Scientist: The site pairs an exposed strand edge, whose backbone needs hydrogen-bond partners, with a sheet face bearing aromatic and aliphatic side chains. How can a 79-residue minibinder satisfy both? The target is S-adenosylmethionine decarboxylase from Rhizobiaceae.

Target sequence: MGELRSHRLSAVVSAPDEILNASADSLLTLARQAVADAELTTISWAKADFEPQGASIILLLQESHVALHAWPEYGKLTVDIHVCDFNRDNLGRARQVAEALSFADRYPDNRGLWSVQTMRGDGP

Starting binder: GIFPFKFEGFSLEIYAPEGISPEQLLELLILAKNLIKERLGNSEEFLNFLDEFVEQAKEDPEEFRKIAEKAVKIVKEMQ

This is the structural model for those sequences.
């Protein structure tokens, strides 16, 4: 058994109003496309719409997950991406998901808001 | 399948595909609890839903039931 690694990419970013005020279904569609474009597979998901506003989603991937929280009242989108390297190196794929959810074309300062953490475990 | 739920202050939908493992479903439920907690804090209504879900799952393999019961306990202790 080789060395176990996992990667956590997270940010609180500015996002367009149409994203911040989107339904959970719309956020889910966005996130699933980002994950698919990065060649990651969504196994299952949960989505929530909150009163009076805001939406959140979770995508469950193989030994991984993606979470989005839209906070219209603060003008922010919270993104959390956790991937594990059991079968292959997934850091590059996680970075692709992060780029798709960064909105850096409209909000260039978002690029500096990402935290990337790689954690290594002891192998057997 | 897709399972819609309505709670006070939010609605929730969960997609659990045919063939999802009990461990994957447990992980999704834990993540869903954290998602709700970050937005609204703890939700007694959602915790009651998890208890009912475990009762429905008792018709399946013993391992699934044990994992689901553990998930409900973990979610309640995160209050």
């Amino acid at each position: 058994m080789g060395e176990l690694r996992s990667h956590r990419l997270s940010a609180v970013v500015s996002a367009p109003d149409e994203i911040l005020n989107a339904s959970a279904d719309s956020l889910l569609t966005l996130a699933r496309q980002a994950v698919a474009d990065a060649e990651l597979t969504t196994i299952s998901w949960a989505k929530a719409d909150f009163e009076p506003q805001g939406a959140s989603i979770i995508l469950l991937l193989q030994e991984s997950h993606v979470a989005l929280h839209a906070w219209p009242e603060y003008g922010k989108l919270t993104v959390d991406i956790h991937v594990c390297d059991f079968n292959r190196d997934n850091l590059g794929r996680a970075r692709q998901v992060a780029e798709a959810l960064s909105f850096a074309d409209r909000y260039p300062d978002n690029r500096g808001l990402w935290s990337v953490q790689t954690m290594r475990g002891d192998g057997p | 399948g897709i399972f819609p739920f309505k709670f006070e202050g939010f609605s929730l939908e969960i997609y659990a595909p045919e063939g999802i493992s009990p461990e994957q479903l447990l992980e999704l439920l834990i993540l869903a609890k954290n998602l709700i907690k970050e937005r609204l804090g703890n939700s007694e209504e959602f915790l009651n839903f998890l208890d009912e879900f475990v009762e429905q799952a008792k018709e399946d393999p013993e391992e699934f039931r044990k994992i689901a019961e553990k998930a409900v306990k973990i979610v309640k202790e995160m209050q």

Colleague: All structures and binding effects here are computed predictions, not experimental measurements. The binder's second strand pairs with the target's edge around Trp45 to Asp49, while its first helix lies across target Phe50, Ile58, Leu60 and His69. Each trial edits the incumbent, the best binder so far. Residues belong to the binder unless we call them the target's.

Scientist: Start with S11P/E27K. Ser11 shares a backbone hydrogen bond with target Asp49, and Glu27 rests against target Leu60.

Colleague: Predicted affinity falls sharply. Lys27 still meets target Leu60, and Pro11 touches target Phe50, but Phe10 and Leu35 lose that ring. Backbone bonds to target Asp49 and Glu51 also disappear. Proline lacks an amide hydrogen and may disturb strand pairing, though the charge reversal could also be responsible.

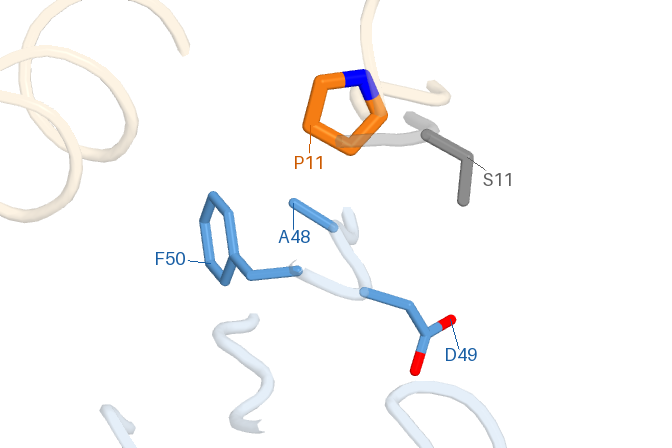
S11P beside target Ala48, Asp49 and Phe50, with the old side chain gray, the new one orange and target residues blue. Only one of the repeated predictions is pictured each time, with dashes for its possible hydrogen bonds; a bond that most other predictions lack is treated as absent in the text.

Scientist: What about F10L/E38Y? Phe10 lies against target Phe50, and Glu38 hydrogen-bonds to target His69.

Colleague: The pair is predicted to be strongly deleterious. Leu10 contacts target Ala48 and Phe50, while Tyr38 meets target His69 and Trp71 without the hydrogen bond. Losing the ring at 10 or fitting one in at 38 could be the cost.

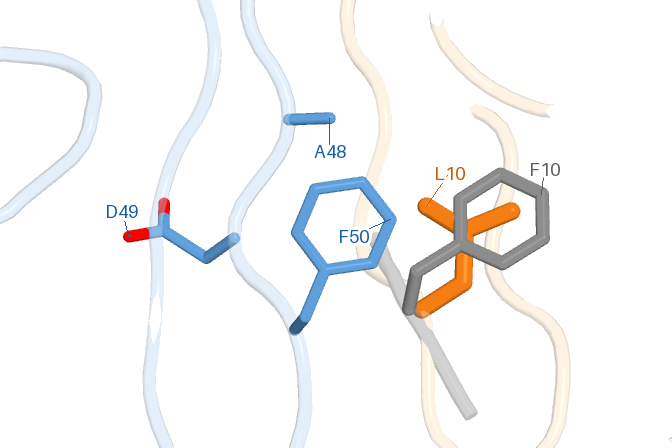
F10L with target Ala48, Asp49 and Phe50.

Scientist: Y15K/E38K replaces that glutamate again, along with Tyr15, which covers target Ser44 and Trp45.

Colleague: Predicted binding is essentially unchanged, so the incumbent stays. Lys15 keeps the backbone bond and contact with target Trp45, and Lys38 lies along target His69 and Trp71. Neither the tyrosine ring nor the glutamate's hydrogen bond seems essential.

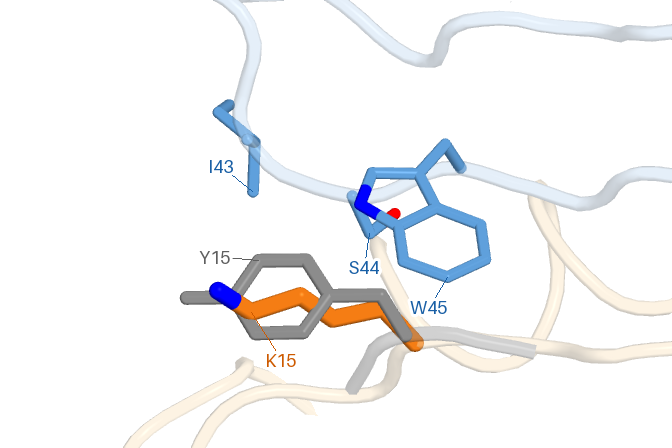
Y15K with target Ile43, Ser44 and Trp45.

Scientist: And E27V/R39L? Glu27 touches target Leu60. Arg39 contacts target Phe50, Gly54 and Trp71 and bonds to the backbone of target Ala70.

Colleague: Predicted affinity is much lower. Val27 only grazes target Leu60. Leu39 retains just target Phe50, which Leu35 and Leu40 lose. Leucine lacks arginine's reach and hydrogen-bond donors, a plausible cause, although the edits are not separated.

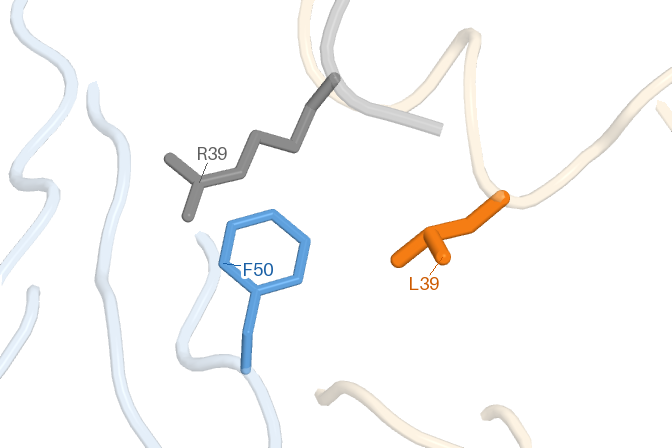
R39L near target Phe50, with the old binder laid onto the new pose.

Scientist: In I14T/Y15F, Ile14 starts out brushing target Trp45 and Ala46, and Tyr15 sits on target Ser44 and Trp45.

Colleague: Predicted binding is reduced. Phe15 preserves the tyrosine's contacts and Thr14 settles against target Ala46, so the contacts don't explain it. A more polar residue at 14 might weaken the binder's own packing.

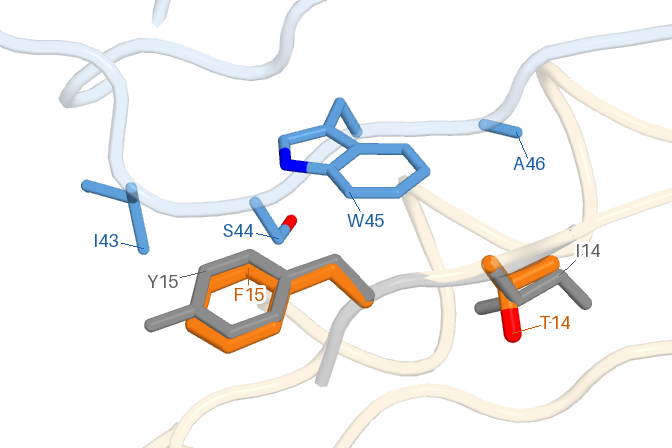
I14T/Y15F with target Ile43, Ser44, Trp45 and Ala46.

Scientist: How does L12Y/E27L fare? Leu12 skims target Ala46, Lys47 and Ala48, while Glu27 meets target Leu60.

Colleague: Predicted affinity falls steeply. Tyr12 presses against target Lys47 and Ala48, and Leu27 keeps target Leu60. However, Gln24 loses target Ile43 and Leu35 loses target Phe50. The larger ring may displace the helix, or the missing glutamate may matter.

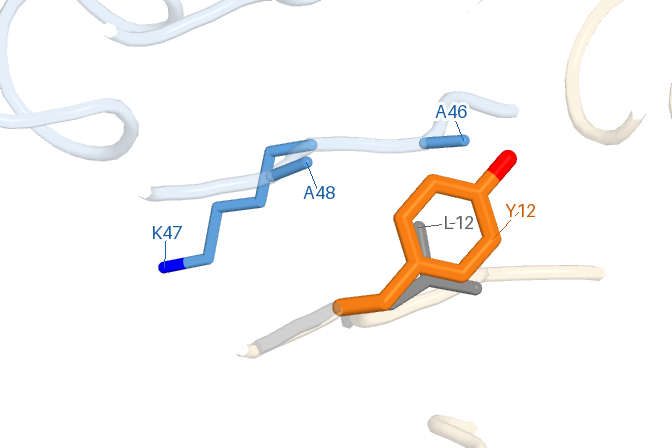
L12Y with target Ala46, Lys47 and Ala48.

Scientist: Take G9N/V54A. Gly9 bonds backbone to backbone with target Glu51, and Val54, in the second helix, has no lasting target contact.

Colleague: This is predicted to be neutral. Asn9 makes the same bond, which needs no particular side chain, and Ala54 likewise has no stable target partner.

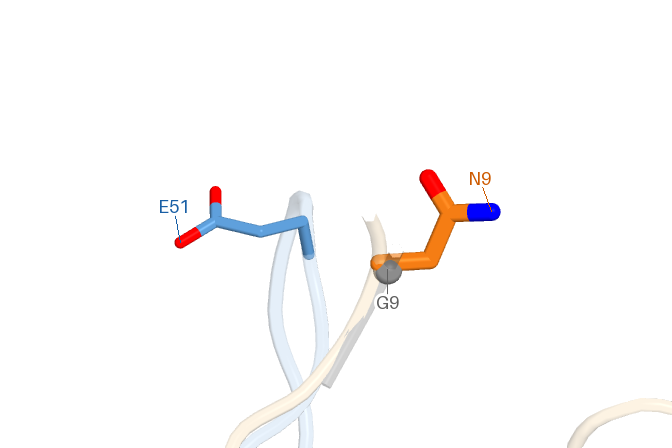
G9N with target Glu51.

Scientist: G9Y/E13Y changes that glycine and Glu13, which touches target Trp45 and forms a salt bridge with target Lys47.

Colleague: Predicted binding is about the same. Both positions keep their backbone bonds, and Tyr13 lies against target Trp45 and Lys47. The salt bridge appears dispensable, or the ring compensates for it.

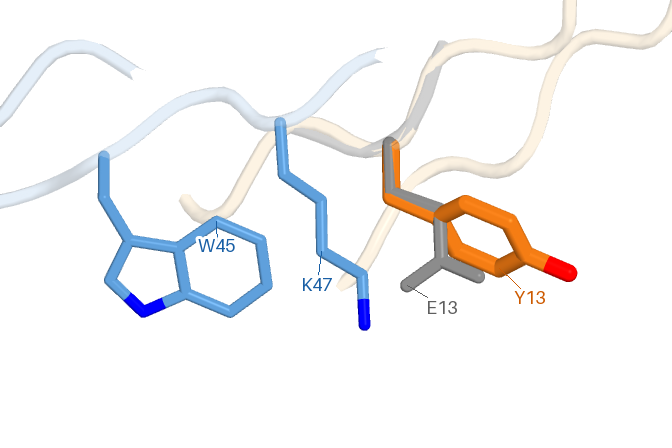
E13Y with target Trp45 and Lys47.

Scientist: What of S11N/L28F? Ser11 pairs with target Asp49, and Leu28 nestles against target Trp45 and Leu60.

Colleague: Predicted binding is greatly reduced. Asn11 keeps the pairing, and Phe28 additionally reaches target Ser44, Ala46 and Ile58. Yet Gln24 loses target Ile43 and Leu35 loses target Phe50. The added bulk may gain local contacts at the expense of seating the whole helix.

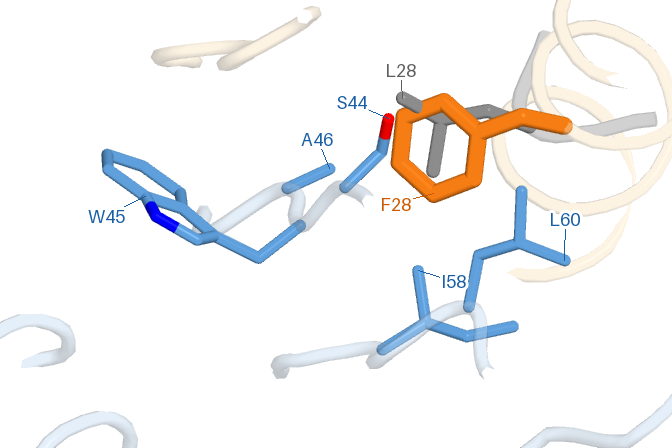
L28F with target Ser44, Trp45, Ala46, Ile58 and Leu60.

Scientist: Consider G9N/D60Y. Gly9 bonds to target Glu51, while Asp60 sits in a loop without persistent target contact.

Colleague: Predicted affinity rises, and this becomes the incumbent. Asn9 keeps the backbone bond, Tyr60 makes no lasting target contact, and Leu28 gains target Ser44. The contacts offer little explanation. G9N was in a neutral pair earlier, which hints at an indirect effect of Tyr60.

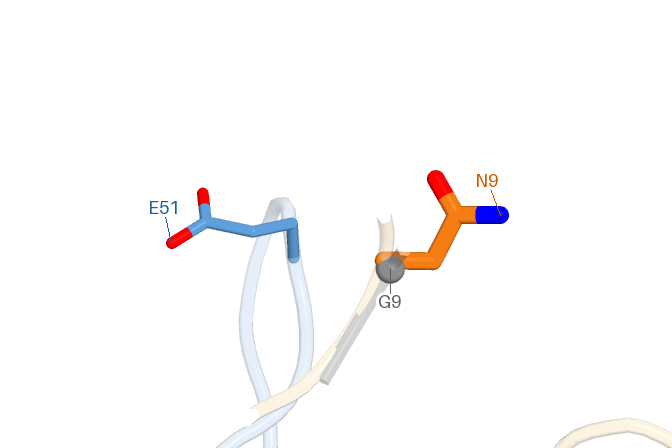
G9N beside target Glu51.

Scientist: From there, L12K/Y15F? Leu12 lightly touches target Ala46 to Ala48, and Tyr15 covers target Ser44 and Trp45.

Colleague: Predicted affinity is far lower. Phe15 holds the same contacts and Lys12 meets target Ala48, but Leu28 loses target Ser44 and Leu35 loses target His69. Partly burying a charge at 12 is a plausible penalty.

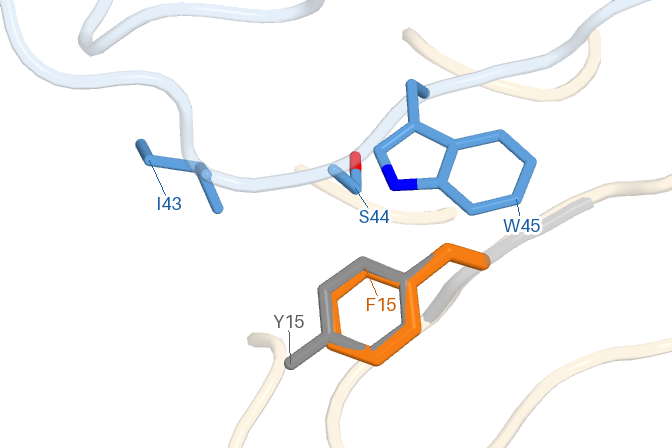
Y15F with target Ile43, Ser44 and Trp45.

Scientist: N9G/F10Y replaces Asn9, bonded to target Glu51, and Phe10, resting on target Phe50.

Colleague: Predicted binding is effectively unchanged. Both interactions persist, so an aromatic ring at 10 seems to serve with or without a hydroxyl. Asn9 appears to add little, though it stays in the incumbent.

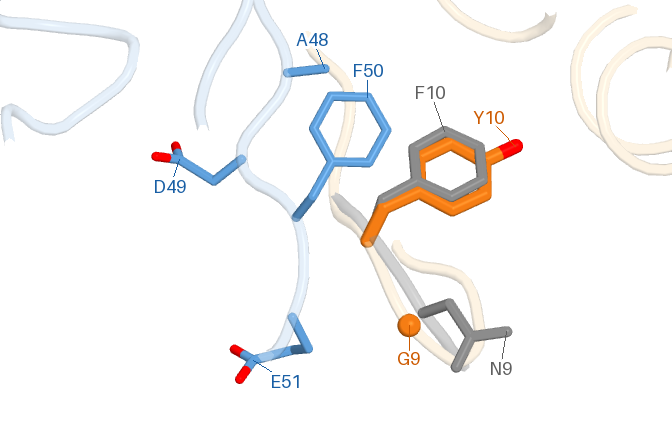
N9G/F10Y with target Ala48, Asp49, Phe50 and Glu51.

Scientist: And S11P/Q24E? Ser11 pairs with target Asp49, while Gln24 now only brushes target Ile43 and Leu60.

Colleague: The combination is predicted to be neutral. Pro11 again meets target Phe50 in place of Phe10, and the bonds to target Asp49 and Glu51 go. Glu24 sits closer against target Ile43 and Leu60, and Ile36 gains target Phe50. Those gains may compensate, or E27K may have driven the earlier loss with proline.

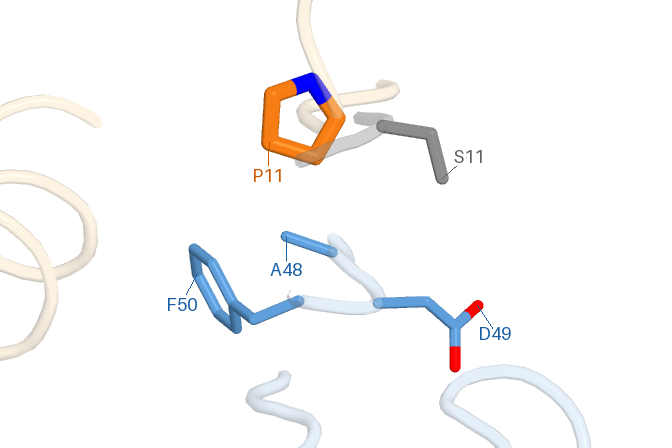
S11P with target Ala48, Asp49 and Phe50.

Scientist: N9D/Q24H alters that same glutamine, plus Asn9 opposite target Glu51.

Colleague: Predicted affinity holds level. Asp9 keeps the backbone bond, while His24 contacts target Ile43 and Leu60 and bonds to the backbone of target Gln62. That new bond may merely replace one to water.

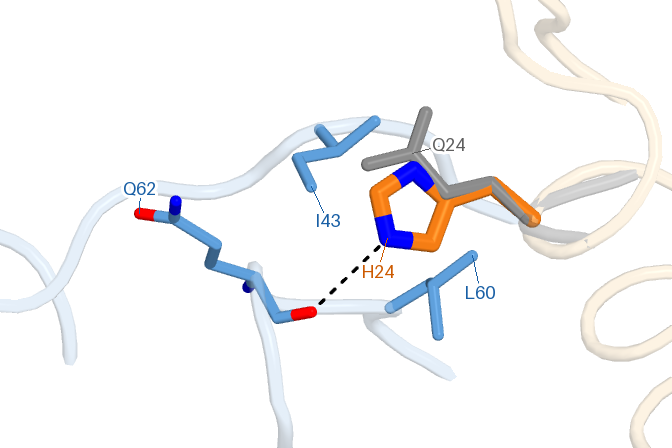
Q24H with target Ile43, Leu60 and Gln62.

Scientist: What happens with E13D/Y15F? Glu13 bridges to target Lys47, and Tyr15 lies over target Ser44 and Trp45.

Colleague: Predicted binding is much the same. Asp13 preserves the salt bridge and Phe15 the ring contacts, though Leu35 loses target His69. Since Y15F is tolerated here, its earlier partners, I14T and L12K, are the likelier causes of those losses.

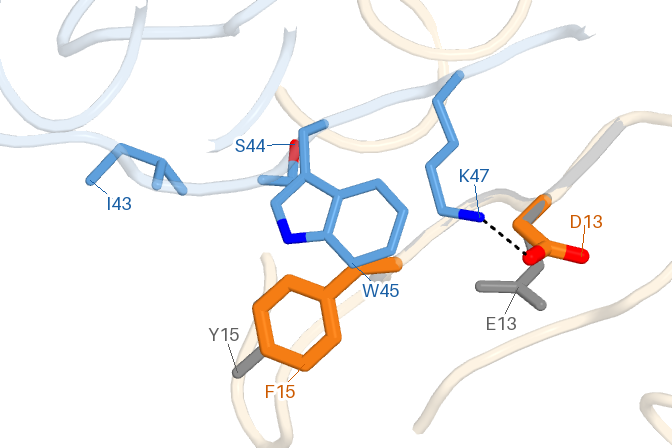
E13D/Y15F with target Ile43, Ser44, Trp45 and Lys47.

Scientist: In E38R/L40I, the outgoing Glu38 touches target His69, and Leu40 touches target Phe50.

Colleague: The edits are predicted to be neutral, with both contacts retained. Position 38 seems to accept either charge on a long, flexible side chain.

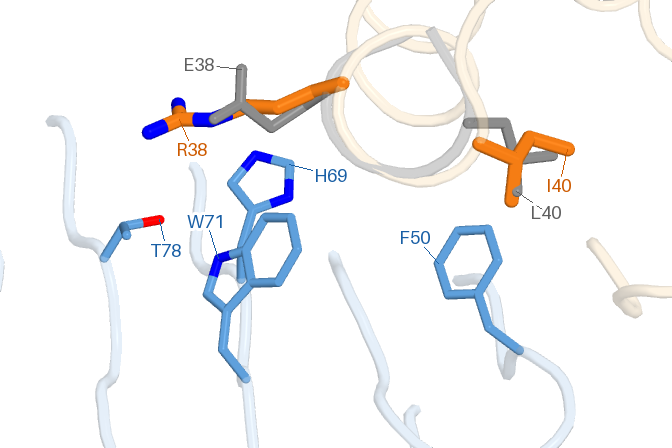
E38R/L40I with target Phe50, His69, Trp71 and Thr78.

Scientist: How about A16S/I20M? Ala16 on the strand and Ile20 in the following loop both graze target Ser44.

Colleague: Predicted binding is improved, and both edits join the incumbent. Met20 rests against target Ser44, while Ser16 has no stable target contact. Leu28 trades target Ser44 for Leu60, Ile36 takes over target Phe50 from Leu35 and Leu40, and Arg39 gains a hydrogen bond to target Ser56. Flexible methionine may let the helix settle differently, but neither edit is tested alone.

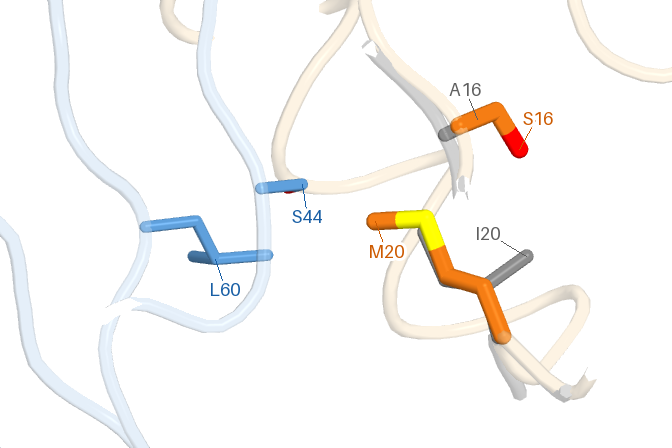
A16S/I20M with target Ser44 and Leu60.

Scientist: And L31Q/L35A? Leu31 contacts target Ile58 and His65, and Leu35 spans target Ser56, Ile57, Ile58 and His69.

Colleague: Predicted affinity falls a long way. Gln31 keeps its neighbors and hydrogen-bonds to target His65, as does Glu27. Ala35 scarcely reaches target Ser56 and His69, and Glu38 loses its packing against that histidine. The new polar bonds apparently cannot replace the leucines' hydrophobic coverage.

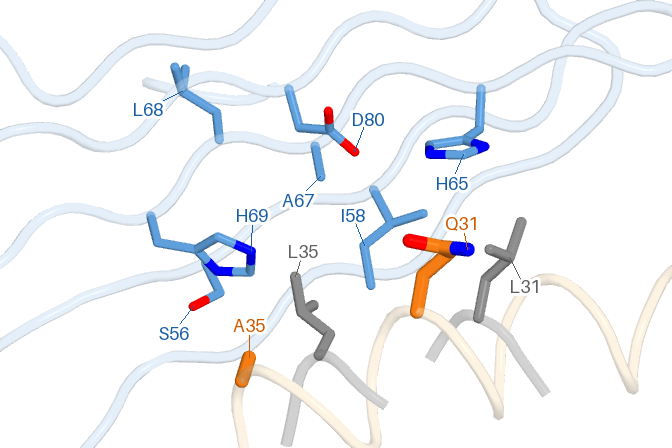
L31Q/L35A with target Ser56, Ile58, His65, Ala67, Leu68, His69 and Asp80.

Scientist: Which design comes out best overall?

Colleague: The one carrying G9N/A16S/I20M/D60Y. Its predicted affinity is much higher than the starting binder's, and its interface is modelled with confidence.

Final binder: GIFPFKFENFSLEIYSPEGMSPEQLLELLILAKNLIKERLGNSEEFLNFLDEFVEQAKEYPEEFRKIAEKAVKIVKEMQ

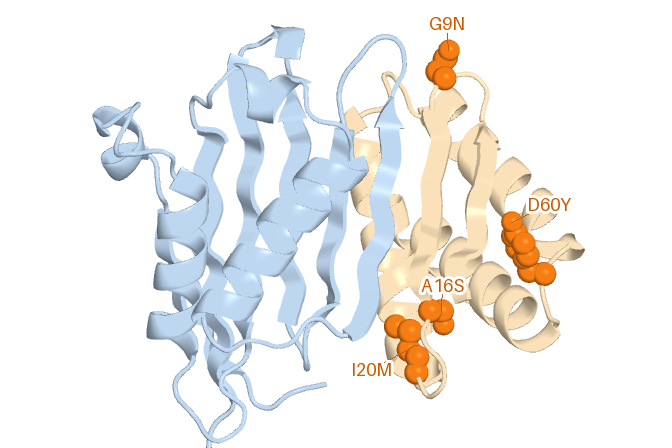
The whole final complex, with the target pale blue, the binder pale orange and side chains that differ from the start as orange spheres.

Scientist: So what does this target want from a binder?

Colleague: The predictions favor backbone pairing from binder positions 9, 11, 13 and 15 to target Glu51, Asp49, Lys47 and Trp45, with considerable freedom in the side chains at 9, 13 and 15. Alongside that, they favor an aromatic ring at 10 near target Phe50 and aliphatic residues at 12 and 14.

On the helix, they favor leucines at 28, 31 and 35 covering target Trp45, Leu60 and Ile58, and an arginine at 39 for both reach and hydrogen bonding. Positions 24 and 38 accept several polar or charged residues. Glu27 is worth keeping, since every trial replacing it has much lower predicted affinity. So are the Ser16/Met20 and Asn9/Tyr60 pairs at the periphery.

The predictions argue against extra bulk at 12 or 28, charge at 12, and shorter side chains at 35 or 39. Because the edits come in pairs, each of these single-position preferences remains an inference.